Interviewer: The target is the addiction module toxin RelE from Pseudomonadota: MLCVLDCWSGCVQLKIEWSETALQNLDEIIGYIFEANPTAALSMIDLVKDAAQNLAAMPYLGRIGRCSGTRELIVHPNYIIVYKVNIYSIVIVNVLHTRQLYPTI

The starting nanobody, numbered sequentially along its chain, is: QVQLVETGGGLVQPGGSLRLSCTASGFTFGYYGMNWVRQAPGKGLEWLSGISGITGLTSYADSVKGRFTISRDNAKNTLYLQMNSLQPDDTAVYFCARSKRYGFSSNPERYAYWGQGTQVTVSS

Co-folded model of the target and the binder:
Amino acid sequence: MLCVLDCWSGCVQLKIEWSETALQNLDEIIGYIFEANPTAALSMIDLVKDAAQNLAAMPYLGRIGRCSGTRELIVHPNYIIVYKVNIYSIVIVNVLHTRQLYPTI
Amino acid sequence: QVQLVETGGGLVQPGGSLRLSCTASGFTFGYYGMNWVRQAPGKGLEWLSGISGITGLTSYADSVKGRFTISRDNAKNTLYLQMNSLQPDDTAVYFCARSKRYGFSSNPERYAYWGQGTQVTVSS
């Protein structure tokens, strides 16, 4: 667990922020699943949200990402979260299929 | 056919509050992203806030963050915008708009359907 220590007594969890790109891509992924299996889509929403929230306590859980300054957390065999660790926040910069080519230059 | 009807606009004093409603029909409401956009006199469209249909995640323009709250009630097919701490430069016609797909978008060019708008005037 990475702690952003203060003089008080312990770890301060980082704030989770979502980029518009990440929200849009998550919506597309979930919508695709929803058309075939609404129950699986709802479960995937929870899985992704929970994984992102775990980064608040464990910012370096994901591997070093393909883009400079990013990390990747595998949240499902088919899906990853791409994120940055800032001083006070985790910014979810994308949610992608694991076979998807990125970065797109 | 798809229909979006905004209500709740009106005249309010600076510092006041209003709650806008957008009643939707003709489509599966909970499936689609929804947006609030405004147009002040003589100005272009300004995206204010969006809410995803399926995920329920929200986003706000910096100009309204902390003052405005978007929400939806899928059982009533209704989108809401709670507006607090209103100032004269919030005076505009306010529109609700449905995205083409499941998520919201800060780009109005990506909206499939628009309401007629409701006037909000902030003046003493």

Designer: All structures and binding effects here are model predictions, so experiments might show something different.

Interviewer: What does I54->L in the binder's CDR2 do?

Designer: It is predicted to bind far better and becomes the working design. Both side chains rest against the target's helical residues I30 and F34. The partners are unchanged, so perhaps leucine, branching farther from the backbone, fits this hydrophobic patch more comfortably.

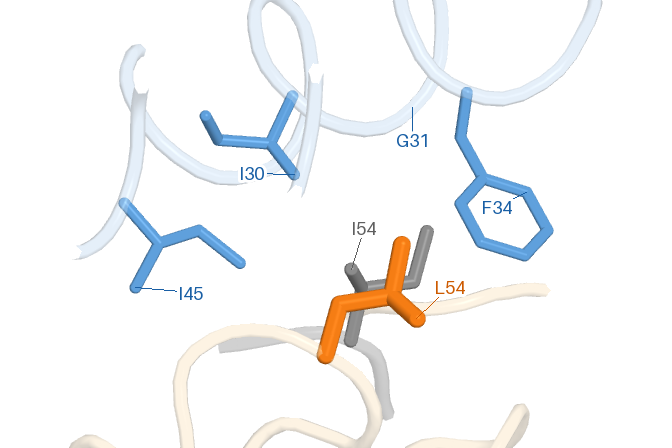
I54->L is shown with the old side chain gray, the new one orange, and target I30, G31, F34 and I45 blue. Throughout, dashed lines are the polar contacts of just the one model drawn; some don't hold up in repeat predictions, and the text doesn't count them.

Interviewer: How about S52->G in CDR2 with G103->Y in CDR3?

Designer: The pair scores below the working design. Tyrosine gains packing against target Q24, D27 and E28, but glycine loses serine's hydrogen bond to D27, and contacts with target I45 and F34 drop away elsewhere. Those losses may outweigh the added surface.

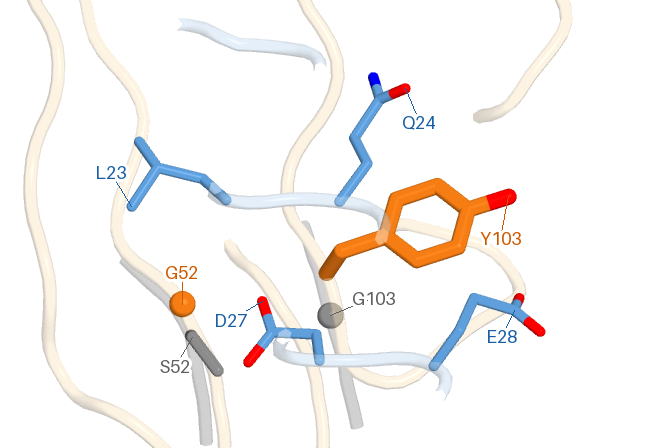
S52->G and G103->Y appear beside target L23, Q24, D27 and E28.

Interviewer: And Y102->S in CDR3?

Designer: The modelled interaction gets weaker. Tyrosine lies against target G31 and F34 and hydrogen-bonds to E35. Serine only grazes target D27, and is probably too short to put its hydroxyl to the same use.

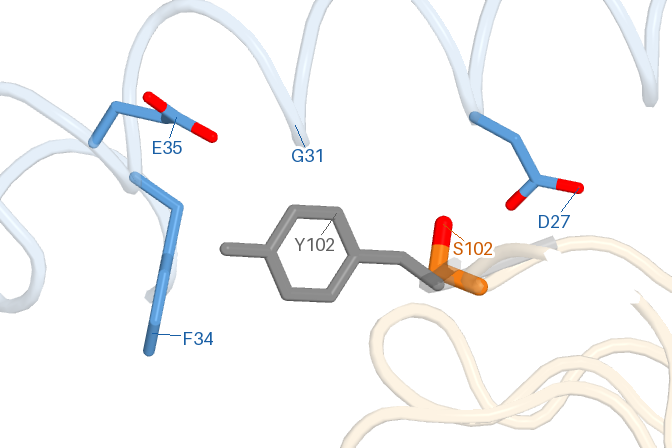
Y102->S is drawn with target D27, G31, F34 and E35.

Interviewer: What about L54->V with L57->W, both in CDR2?

Designer: The calculation strongly disfavors them. The leucines cover target I30 and F34, and W18, L23 and K49, respectively, but the variant cannot be placed reliably. Valine may be too short, tryptophan too bulky, or both.

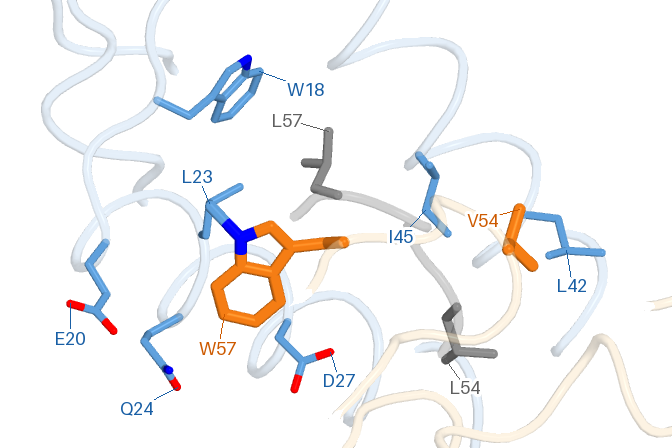
L54->V and L57->W appear with target residues including W18, L23 and I45.

Interviewer: How does S52->R with L54->W fare?

Designer: It is predicted to bind far worse. Large side chains replace the serine bonded to target D27 and the leucine against I30 and F34. Crowding is plausible, though no dependable binding arrangement emerges to confirm it.

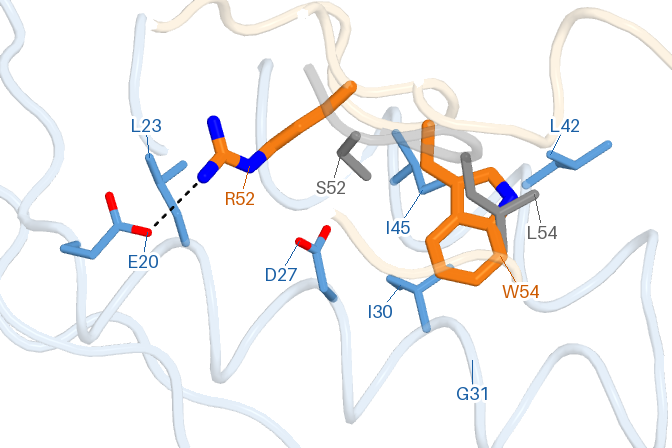
S52->R and L54->W are shown near target D27, I30 and G31.

Interviewer: What happens with G33->A in CDR1 plus Y102->L?

Designer: Predicted binding is about the same, so the working design stays. Binder position 33 makes no lasting contact either way. Leucine gives up tyrosine's contacts with target G31, F34 and E35, while binder F104 gains packing against target E20 and a backbone hydrogen bond to D27, which may compensate.

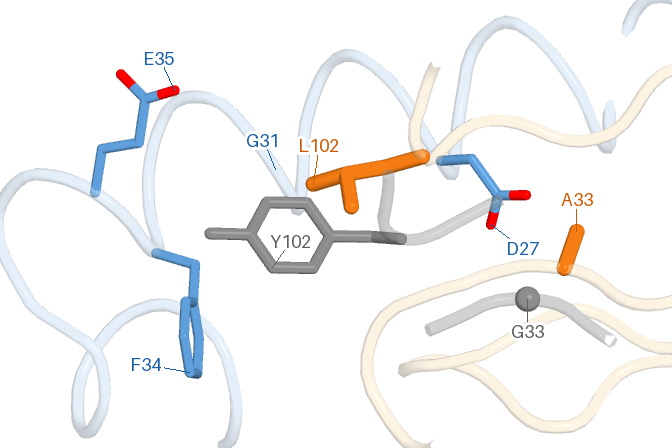
G33->A and Y102->L are drawn with target D27, G31, F34 and E35.

Interviewer: And G103->N?

Designer: That is expected to reduce affinity sharply. Glycine just brushes target D27, and with asparagine the binder's placement becomes uncertain. The loop may need glycine's small size or backbone freedom.

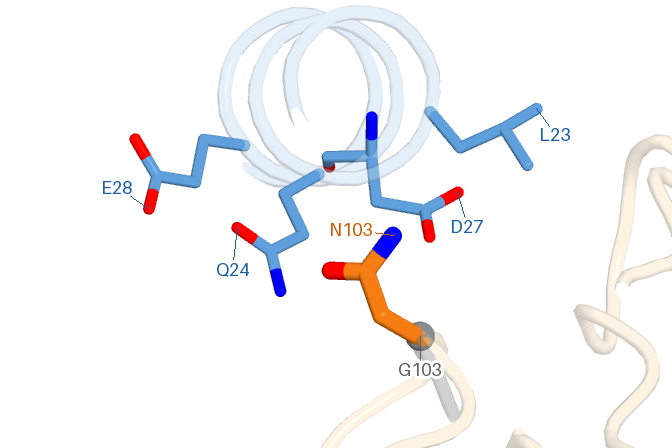
G103->N is laid onto the earlier pose beside target L23, Q24, D27 and E28.

Interviewer: What does Y31->R in CDR1 do?

Designer: It scores about level with the working design and is not kept. Arginine preserves the contact with target F34 and adds a salt bridge to E35. The cost of pulling charged groups away from water may cancel that gain.

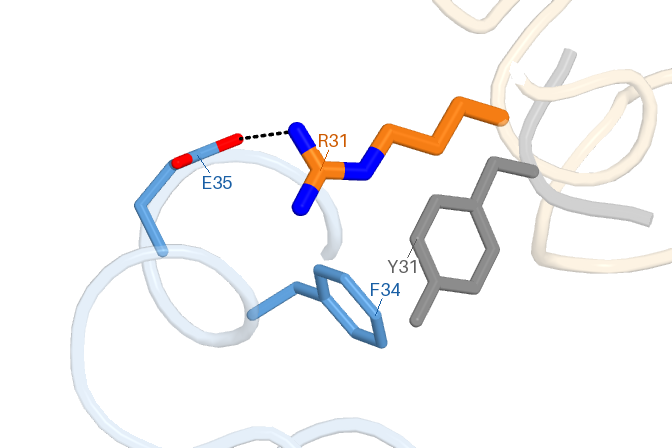
Y31->R appears beside target F34 and E35.

Interviewer: How about T58->V in CDR2 with F104->Y in CDR3?

Designer: The modelled interaction gets stronger, and both join the working design. Position 58 only skims target L23 before and after. Tyrosine keeps phenylalanine's contact with L23 and adds packing and a hydrogen bond to target E20. Binder S59 also gains a bond to E20, while binder S106 loses one. This rearranged network may help, but the gain belongs to the pair.

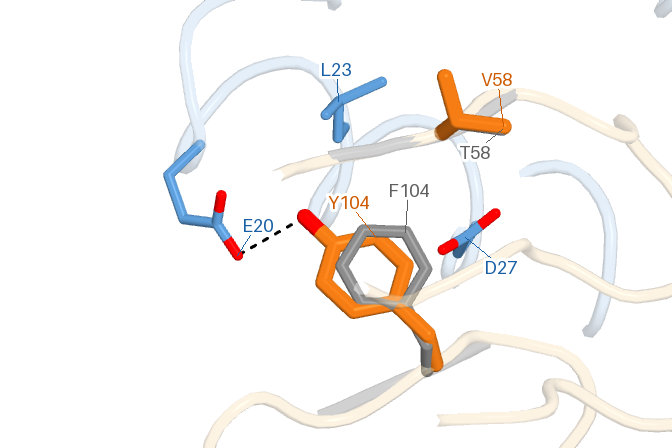
T58->V and F104->Y are shown with target E20, L23 and D27.

Interviewer: What comes of Y102->G with Y104->F?

Designer: The design scores far below the new working design. Glycine abandons target G31, F34 and E35. Phenylalanine still meets target L23 but lacks the hydroxyl for E20, which now bonds to binder S106 instead of S59. Either substitution could contribute.

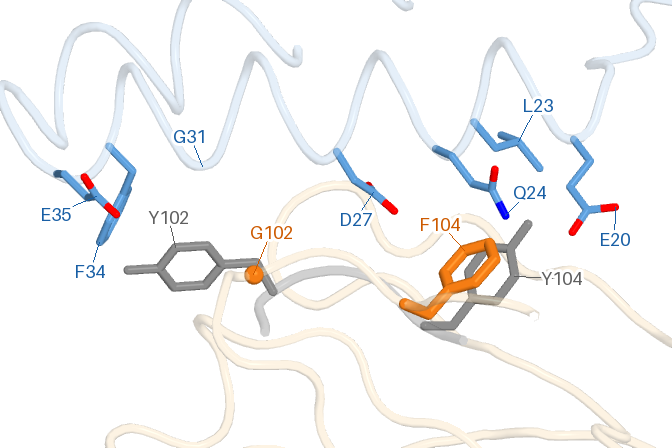
Y102->G and Y104->F appear with target residues including E20, L23, F34 and E35.

Interviewer: And T55->F in CDR2?

Designer: It is heavily disfavored by the calculation. Threonine nestles among target L26, I30 and I45 and makes a backbone hydrogen bond to K49. The variant finds no convincing fit, possibly because a ring is too large for that space.

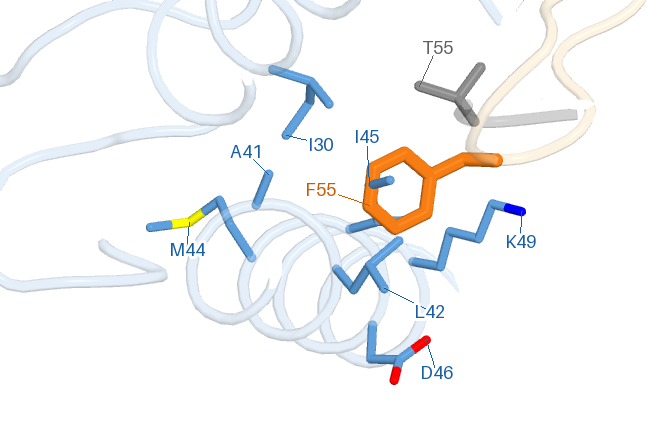
T55->F is laid onto the earlier pose near target I30, L42, I45 and K49.

Interviewer: What about S52->N?

Designer: A large drop in affinity is expected. Serine hydrogen-bonds to target D27, whereas the asparagine design has no reliable placement. Both are polar, so length and geometry probably matter as well.

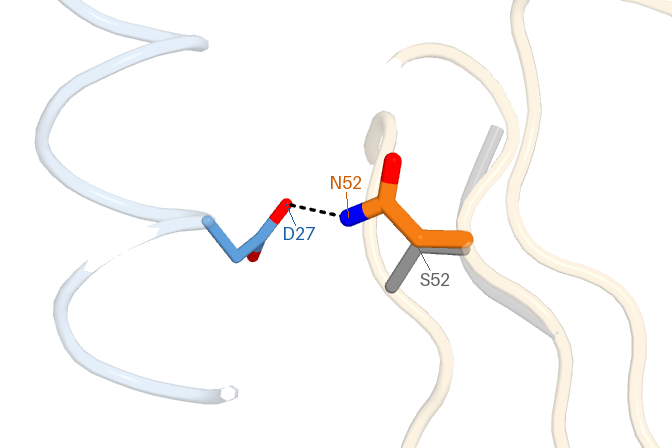
S52->N is drawn beside target D27.

Interviewer: How does L57->V fare?

Designer: The modelled interaction gets much weaker. Valine keeps target L23 and meets D27, but no longer reaches W18 or K49. Elsewhere, binder T55 loses target I45, and binder S59 and Y104 lose their bonds to target E20. Shortening this side chain seems to unsettle the wider interface.

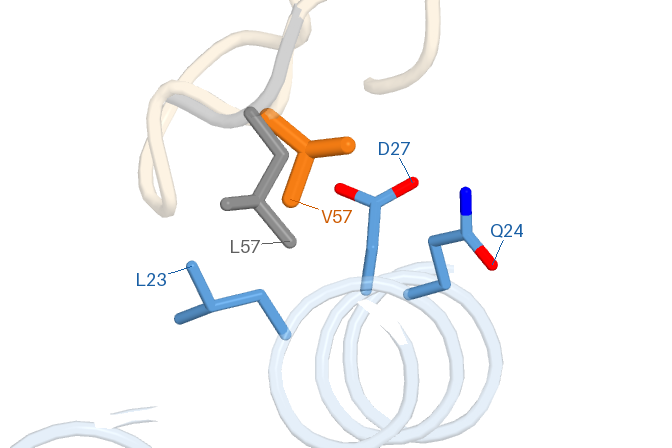
L57->V is shown near target L23, Q24 and D27, with the old binder laid onto the new pose.

Interviewer: And Y102->L by itself?

Designer: It is predicted to bind far worse. The tyrosine that engages target G31, F34 and E35 is gone, and no trustworthy complex results. The earlier neutral design with this leucine also carried A33, T58 and F104, so the effect appears to depend on the rest of the binder.

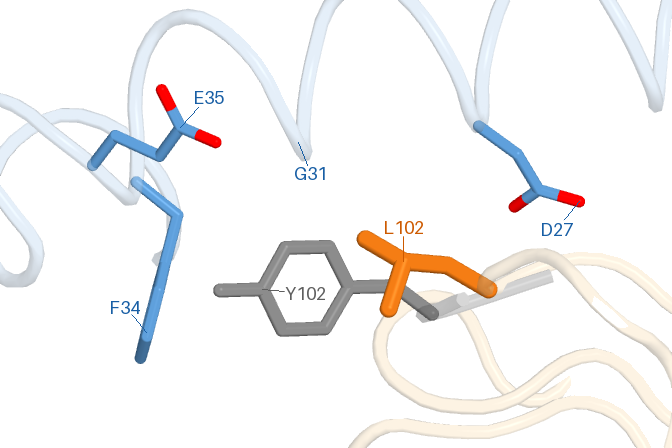
Y102->L appears with target D27, G31, F34 and E35.

Interviewer: What does L54->F with Y104->F give?

Designer: The pair scores far below the working design. Binder F54 extends leucine's contacts with target I30 and F34 to D27 and G31, and binder R101 gains a salt bridge to target E28. Binder F104 makes a backbone hydrogen bond to target Q24, but neither it nor S59 bonds to target E20. Those lost bonds, or an awkward fit at 54, may outweigh the additions.

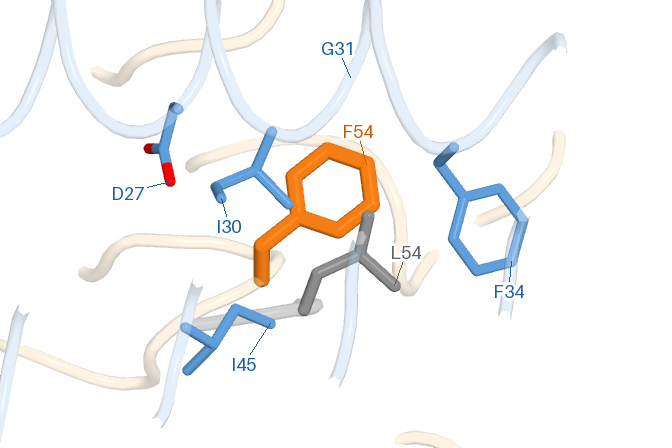
L54->F is drawn with target D27, I30, G31, F34 and I45.

Interviewer: How about S52->L with G103->A?

Designer: The calculation strongly disfavors it. Both original residues are small and lie by target D27, and leucine cannot supply serine's hydrogen bond. The new arrangement is too uncertain to read, but the result fits a shortage of room there.

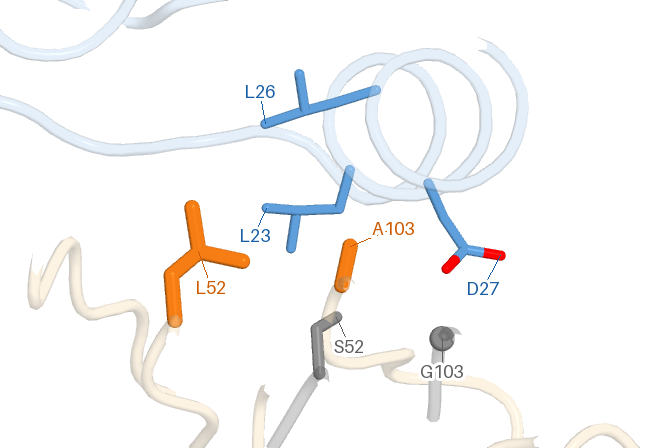
S52->L and G103->A appear beside target L23, L26 and D27.

Interviewer: And L54->N with L57->E?

Designer: Together they are expected to reduce affinity greatly. The binder's position is left unresolved. Polar and charged groups presumably suit the surfaces around target I30, F34, W18 and L23 less well than the leucines that cover them.

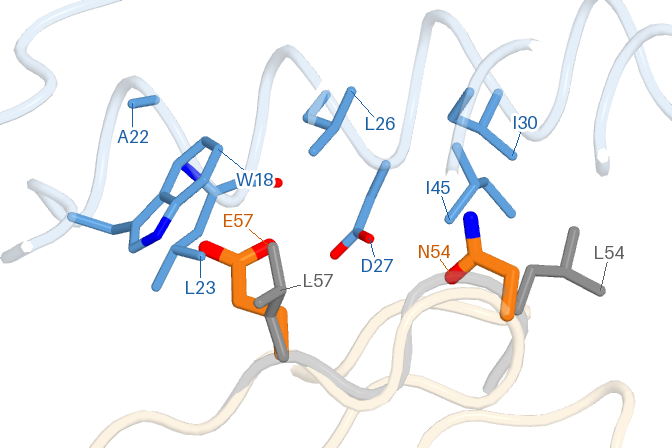
L54->N and L57->E are laid onto the earlier pose near target W18, L23, D27 and I30.

Interviewer: What happens with L57->D?

Designer: Predicted binding is far worse. Aspartate still touches target L23 and forms a salt bridge with K49, but it loses W18 and sits near the similarly charged D27. Binder Y104 loses its bond to target E20, although binder R101 gains a salt bridge to target E28. Repulsion and lost hydrophobic contact probably dominate.

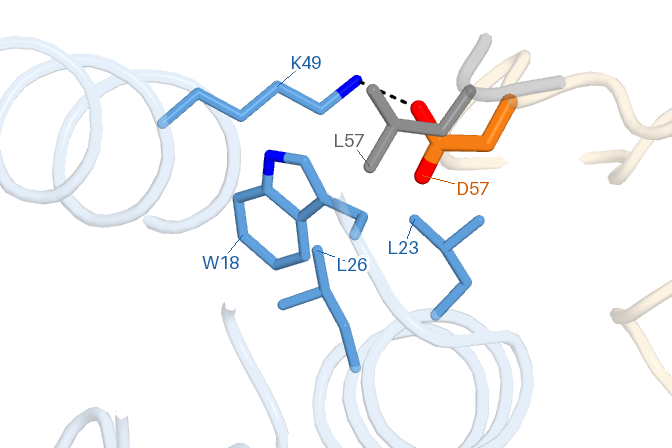
L57->D is shown with target W18, L23, L26 and K49.

Interviewer: And L54->I?

Designer: It scores far below the working design. Leucine sits against target I30 and F34, while isoleucine now yields no dependable placement. That agrees with the first comparison, though contacts alone do not explain so strong a preference.

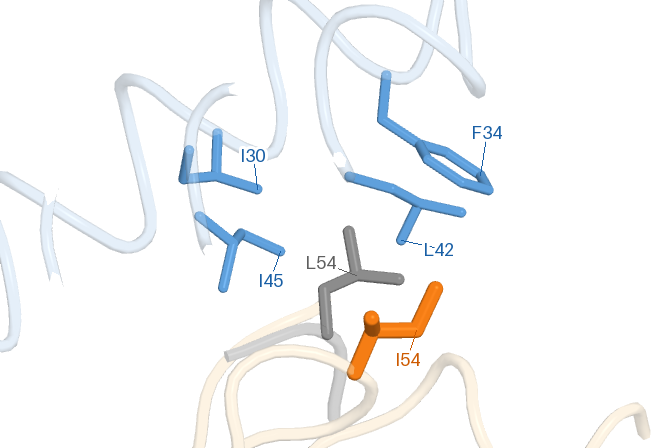
L54->I is laid onto the earlier pose beside target I30, F34, L42 and I45.

Interviewer: Which design is best overall?

Designer: The one carrying I54->L, T58->V and F104->Y. It is predicted to bind far better than the start, with moderate confidence in its interface. Its sequence is: QVQLVETGGGLVQPGGSLRLSCTASGFTFGYYGMNWVRQAPGKGLEWLSGISGLTGLVSYADSVKGRFTISRDNAKNTLYLQMNSLQPDDTAVYFCARSKRYGYSSNPERYAYWGQGTQVTVSS

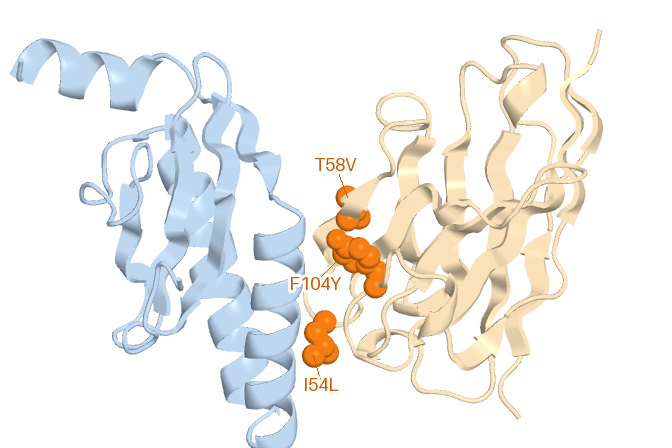
The final complex shows the target in pale blue and the binder in pale orange, with substituted side chains L54, V58 and Y104 as orange spheres.

Interviewer: What does this target want from a binder?

Designer: The predictions favor a closely fitted CDR2, with leucine at 54 against target I30 and F34, leucine at 57 across W18, L23 and K49, and a compact threonine at 55 among L26, I30 and I45. Beside target D27, they favor small residues: a hydrogen-bonding serine at 52 and glycine at 103.

They also favor CDR3 tyrosines that combine packing with hydrogen bonds to acidic residues. Binder Y102 serves target G31, F34 and E35. Binder Y104, favored together with V58, serves target L23 and E20, with binder S59 also bonding to E20. Position 31 accepts either tyrosine or arginine against target F34.

The calculations argue against extra bulk at 52, 55 or 103, against shortening or charging the leucines, and against assuming that an added salt bridge or broader contact makes a better design.